# Side-chain swaps in a minibinder for a Cuscuta campestris protein

The target is the retrotransposon Copia-like N-terminal domain-containing protein from Cuscuta campestris.

Target sequence: MAAQSSDPMNRLPTGLKLFIRNLQSLTPVKLDDTNYPSWSATVRANLIAHRLLGYVDGSEVPPPPLVVDEKAAAPGKDELPVMKPNPAYDSWVLVDAQIRACLLAIVSPTV

Starting binder sequence: SNPNEIELEVPMYKDGGMIFKIRFKDNTLILKLSADGKAAELYYDDPEDPKKRIKKRSKKISEIKELFFAIYGEFLEEQ

Predicted complex (target, then binder):
């Protein structure tokens, strides 16, 4: 249950780890000619249950990639503020990428 | 963006349809799964070789998936 200290997976949100585990456990059948409506409904239900559907339907808008660096010296006259990477954007991208990878994996033609 | 990196996008249509769009080295590979579950569509474009362009739709989703993953597998080998 607890994240392991040196495992790169420790950097993923716990809810995403649970989503990945649950979806793979609950939808073991890969997409094929006979199961798409059931497969699609199951995938959608799991995305909703873990509050992840917005990443796929577009309603989860990403945070801005850059934010003002409040620790930098204030900009001078006619200067643009100093910007830094937004950690919230990096987190959003990680979640988004993992959902996409998981969905592609369960589309795969075989086990 | 890094041209040697495979980029994957998965939007969901209303009513449960999905598009899997992959970009790699200016190639575009798209798998579209219809919302009614009865058909799949594949689009592949290699701008350096128009003869390799594929637009295929089939009621046999497995045929479209196999072609999609064959091409995607080639991208993975080149990455």
């Amino acid at each position: 249950m607890a994240a392991q200290s040196s495992d790169p997976m420790n950097r993923l949100p716990t809810g995403l780890k649970l989503f990945i585990r649950n979806l793979q456990s609950l939808t073991p059948v890969k997409l094929d000619d006979t199961n798409y409506p059931s497969w699609s409904a199951t995938v959608r239900a799991n995305l909703i249950a873990h509050r992840l559907l917005g990443y796929v339907d577009g309603s989860e808008v990403p945070p801005p990639p850059l934010v003002v660096d409040e620790k930098a010296a204030a900009p001078g006259k006619d200067e643009l503020p100093v910007m830094k990477p937004n950690p919230a954007y990096d987190s959003w991208v990680l979640v988004d990428a993992q959902i996409r990878a998981c969905l592609l994996a369960i589309v795969s033609p075989t086990v | 963006s890094n041209p040697n990196e495979i980029e994957l996008e998965v939007p969901m249509y209303k009513d449960g349809g999905m598009i899997f769009k992959i970009r790699f080295k200016d190639n575009t590979l798209i798998l579209k799964l219809s919302a009614d579950g009865k058909a799949a569509e594949l689009y592949y474009d290699d701008p350096e070789d128009p003869k390799k362009r594929i637009k295929k739709r089939s009621k046999k989703i497995s045929e479209i998936k196999e072609l999609f993953f064959a091409i995607y597998g080639e991208f993975l080998e080149e990455q």

All structures and binding changes described here are a computer model's predictions, not measurements.

1. L31Q puts a polar amide in place of a leucine in the binder's third strand. The starting design, which is the first reference, has no reliable placement on the target, so the leucine has no assignable contacts. The swap is predicted to diminish binding. Placement stays uncertain, leaving no contacts to explain why.

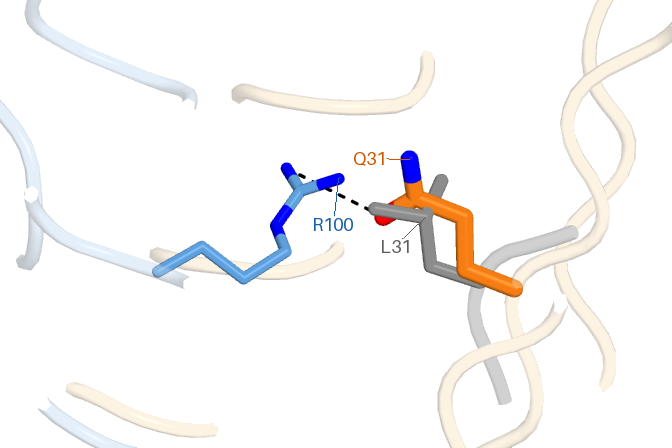
L31Q near target R100, with the old binder laid onto the new pose; the old side chain is gray, the new one orange and target residues blue. These views use one predicted model apiece and draw its polar contacts as dashes; the text goes by what most predictions agree on, which may be fewer bonds.

2. L8N+K65Q+F68Y makes a first-strand leucine polar, while removing a charge and adding a hydroxyl in the binder's helix. None of the old residues has a defined partner. The calculation disfavors this variant, which also lacks a dependable binding mode.

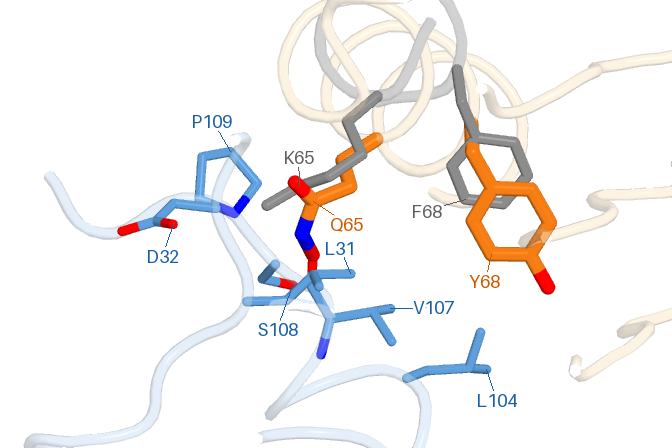
K65Q+F68Y with target L31, D32, L104 and V107 to P109.

3. M12Y+F20L+Y72W adds a ring to the first strand, removes one from the second and enlarges one in the helix, all at sites without established contacts. The combination is computed to be unfavorable. Its docking is too uncertain to suggest a cause.

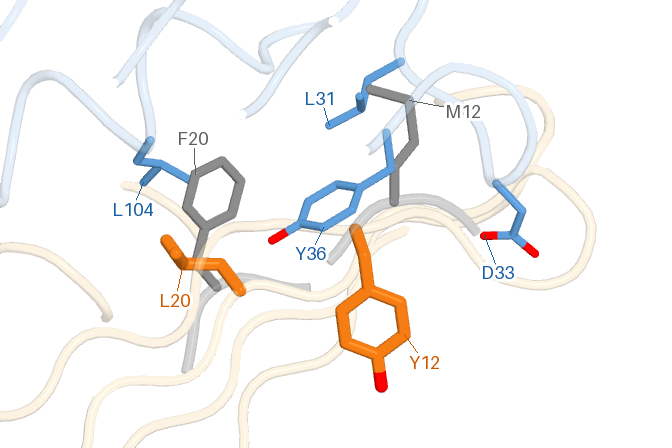
M12Y+F20L with target L31, D33, Y36 and L104, the old binder overlaid on the new pose.

4. M18R gives the second strand a positive charge in place of a methionine whose partners are unknown. It is expected to reduce affinity. Arginine is costly to bury, but without a trustworthy complex that explanation is only a guess.

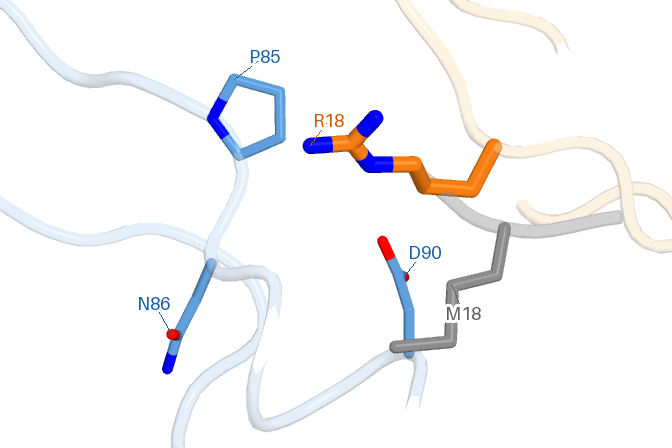
M18R with target P85, N86 and D90, the old binder overlaid on the new pose.

5. F20I+G37L+I61W trims a second-strand side chain and adds bulk to a loop and the helix, again with no prior contacts to consult. Together the swaps are predicted to impair binding. The binder's position remains unresolved, as does the reason.

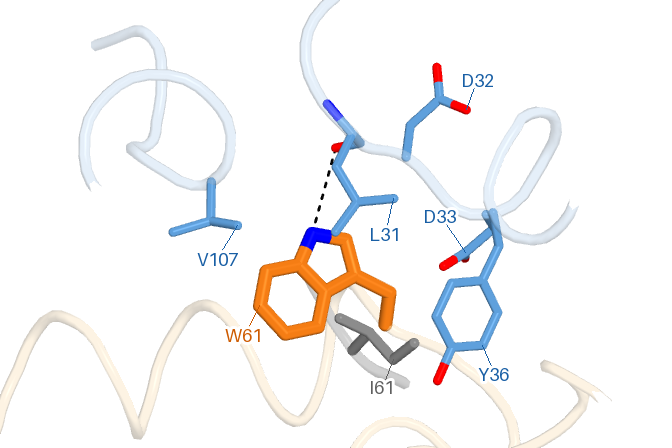
I61W with target L31, D32, D33, Y36 and V107.

6. K32E+E63V+K65L reverses a third-strand charge and makes two charged helix residues hydrophobic. Their original partners are undefined. Predicted binding is essentially unchanged, no convincing interface emerges, and the starting design remains the reference.

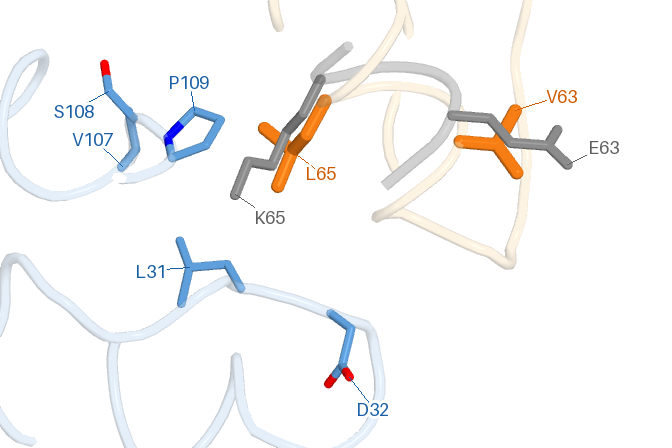
E63V+K65L with target L31, D32 and V107 to P109.

7. E9D+M12F+S34Y shortens a first-strand acid and adds rings to that strand and a loop, replacing residues with no settled contacts. The variant is predicted to boost binding greatly and becomes the reference. The binder now has a defined placement, yet D9, F12 and Y34 only graze target R100, V56 and Y36, respectively. These light contacts do not explain so large a gain, and no single swap can take the credit.

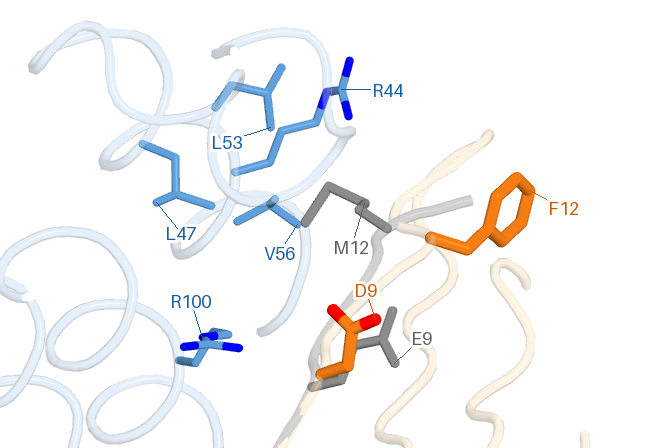
E9D+M12F with target R44, L47, L53, V56 and R100.

8. L8W+Y13I+L33V alters the first and third strands. Binder L8 lies against target R100 and L104, with its backbone hydrogen-bonded to R100. Binder Y13 bonds to the backbone of target S40 and rests on R44 and V56, while binder L33 meets target Y36. The calculation strongly disfavors the variant. Reliable docking disappears, perhaps because the reshaped strands no longer fit, though the swaps cannot be judged separately.

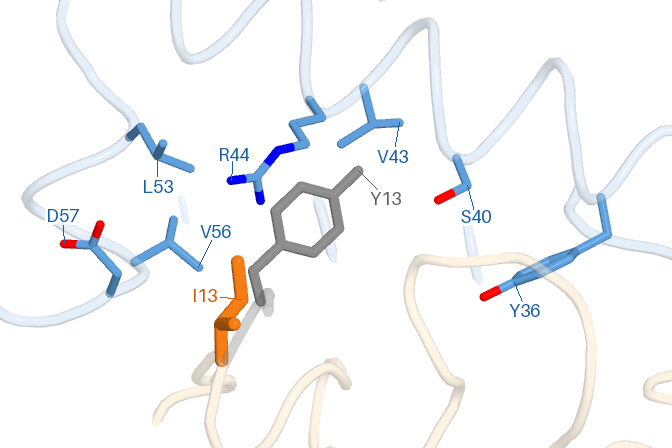
Y13I with target residues including S40, R44 and V56.

9. Y13P+K14P+K65L replaces the same tyrosine, the adjacent loop lysine, which has no lasting partner, and a helix lysine that bonds to the backbone of target L31 and V107. Affinity is expected to be sharply reduced. P13 only brushes target R44, and L65 rests on target L31. Despite some new packing elsewhere, binder G16 and M18 lose their backbone bonds to target Y36. Consecutive prolines plausibly distort the turn into the second strand.

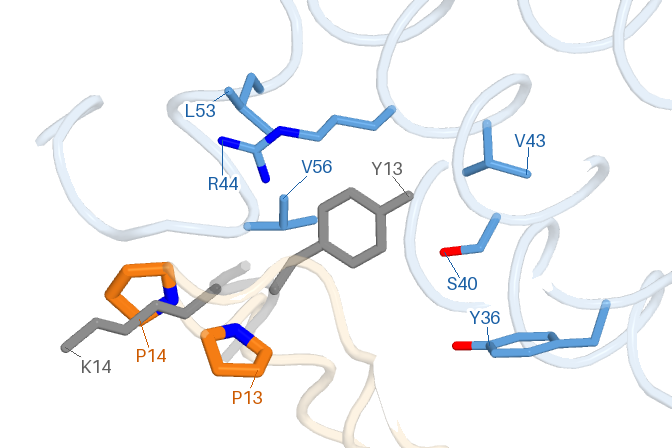
Y13P+K14P with target residues including Y36, S40, R44 and V56.

10. V10A+L33I+F69Y changes strand residues that touch target R100 and Y36, plus a helix phenylalanine nestled among target L104, V107, S108 and P109. This is computed to be highly unfavorable. A10 makes only glancing contacts, I33 still meets target Y36, and Y69 trades some packing for a bond to the backbone of target L104. Binder M18 also leaves target L103. Looser hydrophobic packing is a likely cause, but no swap is isolated.

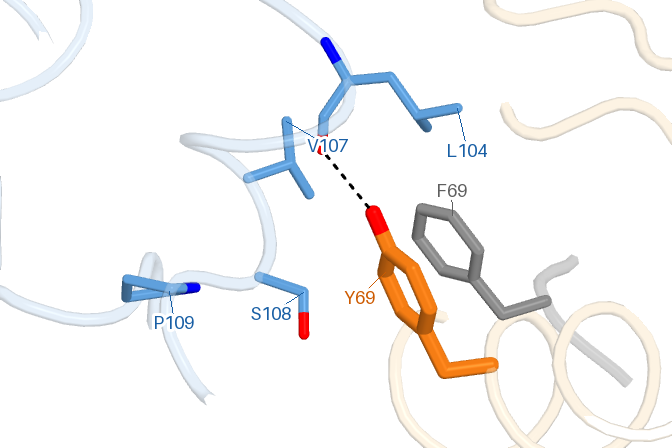
F69Y with target L104, V107, S108 and P109.

11. P11L replaces a first-strand proline that skims target V56. The swap is predicted to improve binding and is carried into the reference. L11 leans on target D57, and neighboring binder F12 settles against target S40, V43 and L47, although binder M18 loses target L103. Removing proline's backbone constraint probably lets the strand seat more closely, with the leucine adding contact of its own.

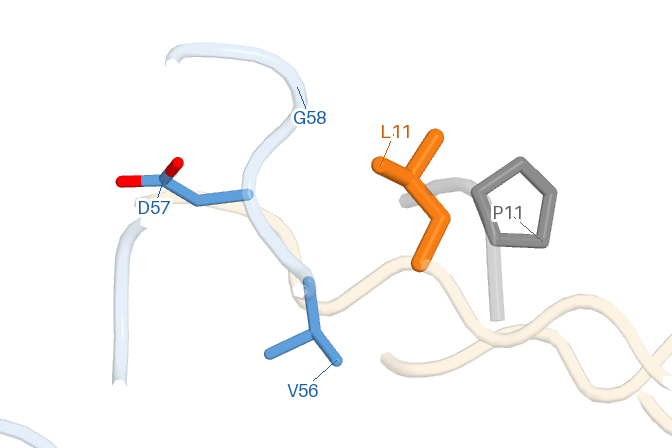
P11L with target V56, D57 and G58.

12. S62T adds a methyl group to a helix serine that bonds to target D33 through both backbone and side chain. The calculation is indifferent, so the reference keeps serine. T62 preserves those bonds and adds packing with target D32 and D33, while binder K65 loses packing with target L31. The shared hydroxyl may be what matters here.

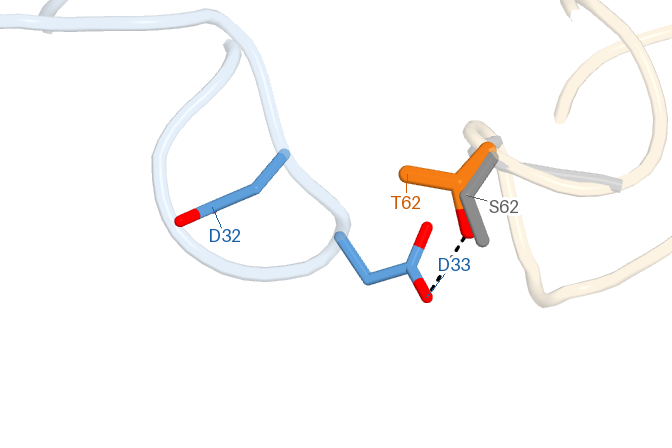
S62T with target D32 and D33.

13. D36S removes the charge from a binder loop residue in faint contact with target P37. Expected affinity holds steady, and the swap is not kept. Serine makes the same marginal contact, suggesting that this position contributes little.

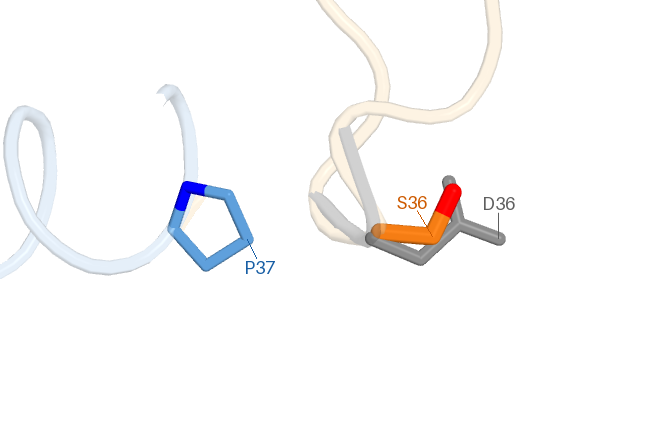
D36S with target P37.

14. F12M returns methionine to the first strand, where the ring sits among target S40, V43, R44, L47 and V56. The swap is computed to be neutral, and phenylalanine stays. M12 retains packing with target V43 and R44 and the backbone-to-backbone bond with V56. In this reference, a flexible hydrophobic side chain apparently suffices.

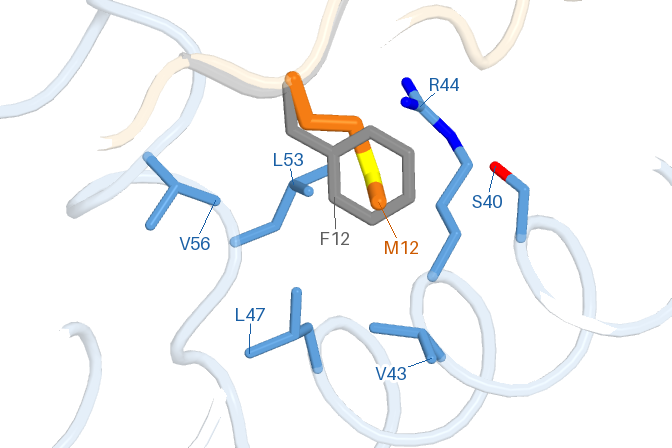
F12M with target S40, V43, R44, L47, L53 and V56.

15. G16D+L33Y+F68M changes a second-strand glycine whose backbone bonds to target Y36 and S40, the leucine beside target Y36, and a helix ring resting on target L104. The set is predicted to impair binding severely. No credible placement survives. Larger residues at binder positions 16 and 33 may crowd target Y36, although losing the helix ring could also contribute.

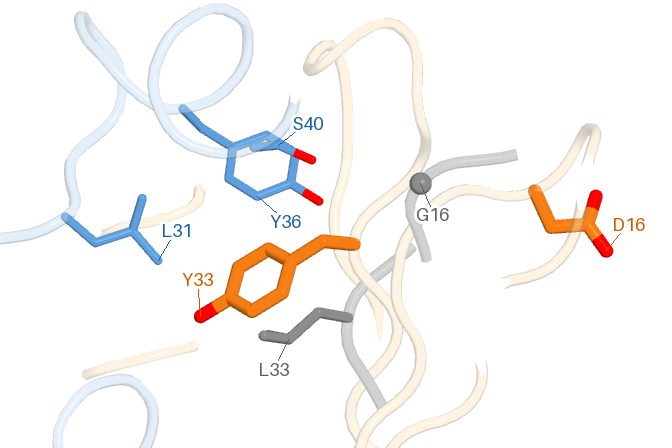
G16D+L33Y with target L31, Y36 and S40.

16. F12M+Y13E+K65L replaces the ring beside target V43, a tyrosine whose backbone now bonds to target R44, and the lysine spanning target L31, V107 and P109. Little changes in predicted binding, and the reference stands. M12 and E13 keep their backbone bonds, L65 retains only packing with target L31, and binder V10 gains target L103. This tolerance points toward the prolines as the trouble in variant 9, though the reference differed there.

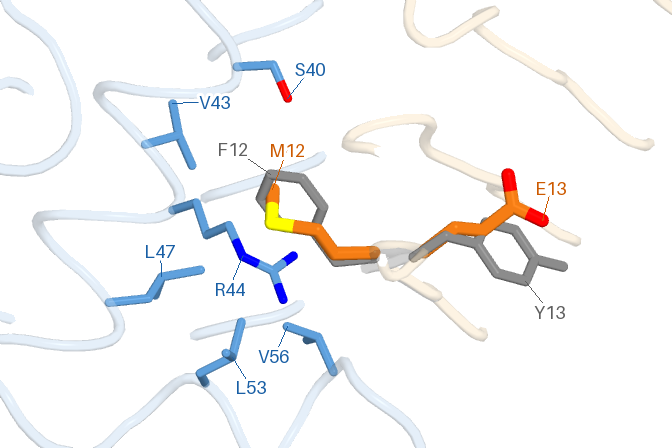
F12M+Y13E with target S40, V43, R44, L47, L53 and V56.

17. L8T puts a small polar residue in the first strand, where leucine contacts target R100 and L104. Affinity is expected to stay about level, so leucine remains. T8 loses the backbone bond to target R100 and only grazes it. Either these contacts are dispensable or threonine's preference for strands offsets their loss.

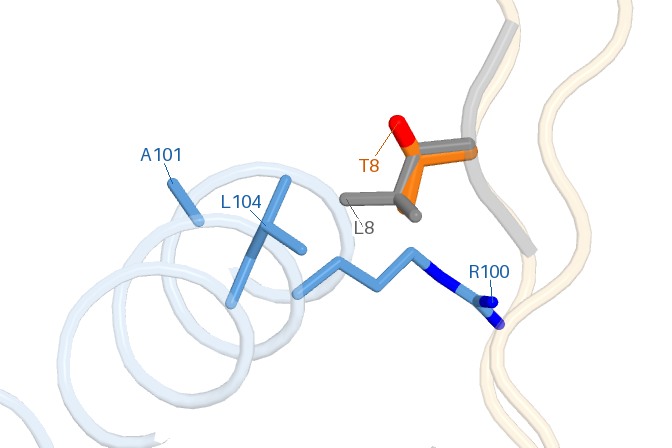
L8T with target R100, A101 and L104.

18. Y34Q exchanges a loop ring that lightly touches target Y36 for an amide. The calculation finds no clear difference, and the reference is retained. Q34 is equally peripheral, while binder M18 loses its backbone bond to target Y36. Neither the ring nor that bond appears essential.

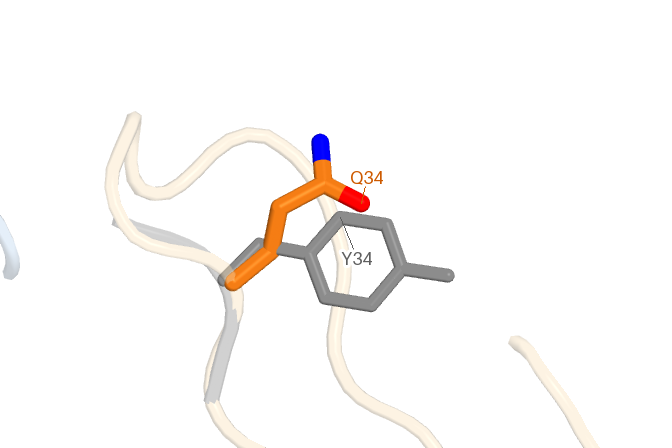
Y34Q, with no target residue near enough to draw.

19. L8Q+D9M+L11I reworks the first strand, where L8 contacts target R100 and L104, D9 forms a salt bridge with target R100, and L11 meets target D57. The variant is predicted to diminish binding markedly. All the new side chains make only slight contact, and the salt bridge is gone. Since L8T is tolerated, losing the charge pair or the packing at position 11 seems the likelier cause, though neither is tested alone.

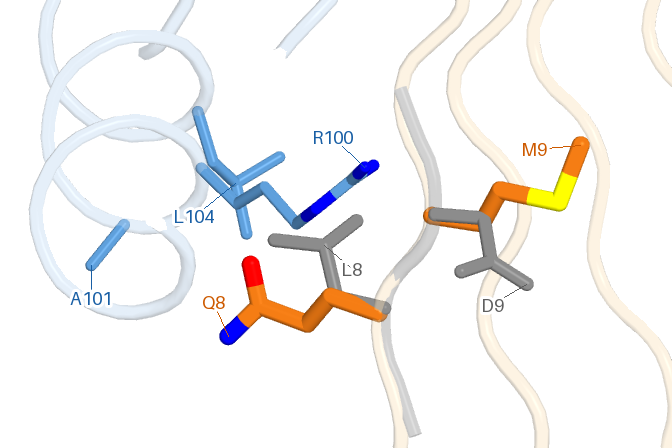
L8Q+D9M with target R100, A101 and L104.

The best design overall is variant 11, which carries E9D+P11L+M12F+S34Y. It has a confidently modelled interface and is predicted to bind far better than the start.

Final binder sequence: SNPNEIELDVLFYKDGGMIFKIRFKDNTLILKLYADGKAAELYYDDPEDPKKRIKKRSKKISEIKELFFAIYGEFLEEQ

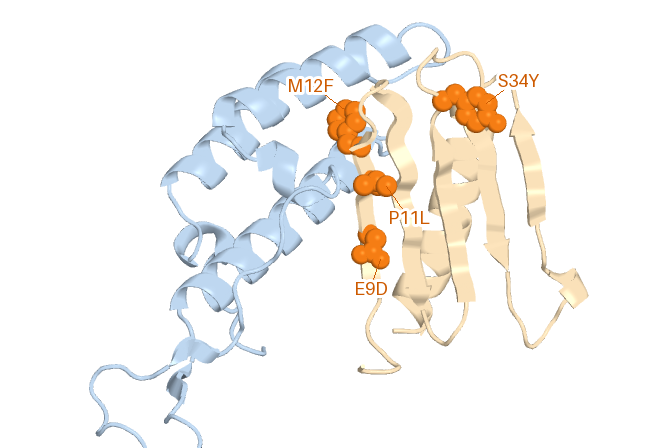
The final complex, with the target pale blue, the binder pale orange and side chains that differ from the start as orange spheres.

The predictions favor a binder whose first strand lies closely along the target. Leucine is preferred to proline at position 11, the only gain traced to a single swap. Position 12 suits a sizable hydrophobic residue, phenylalanine or methionine, against target V43 and R44, with its backbone paired to V56. An acid at position 9 and valine at 10 engage target R100, although the evidence for both comes from combined swaps.

In the favored model, binder G16, M18, L33 and I61 surround target Y36. The rings of binder F20, F68, F69 and Y72 cover the hydrophobic patch around target L104 and V107, and a small hydroxyl residue at position 62 bonds to target D33. Binder positions 8, 13, 34, 36 and 65 each accept at least one quite different side chain without predicted gain or loss.

The strongly disfavored combinations suggest avoiding prolines at binder positions 13 and 14, added bulk at 16 and 33, and sets of swaps that loosen the first strand's hold around target R100.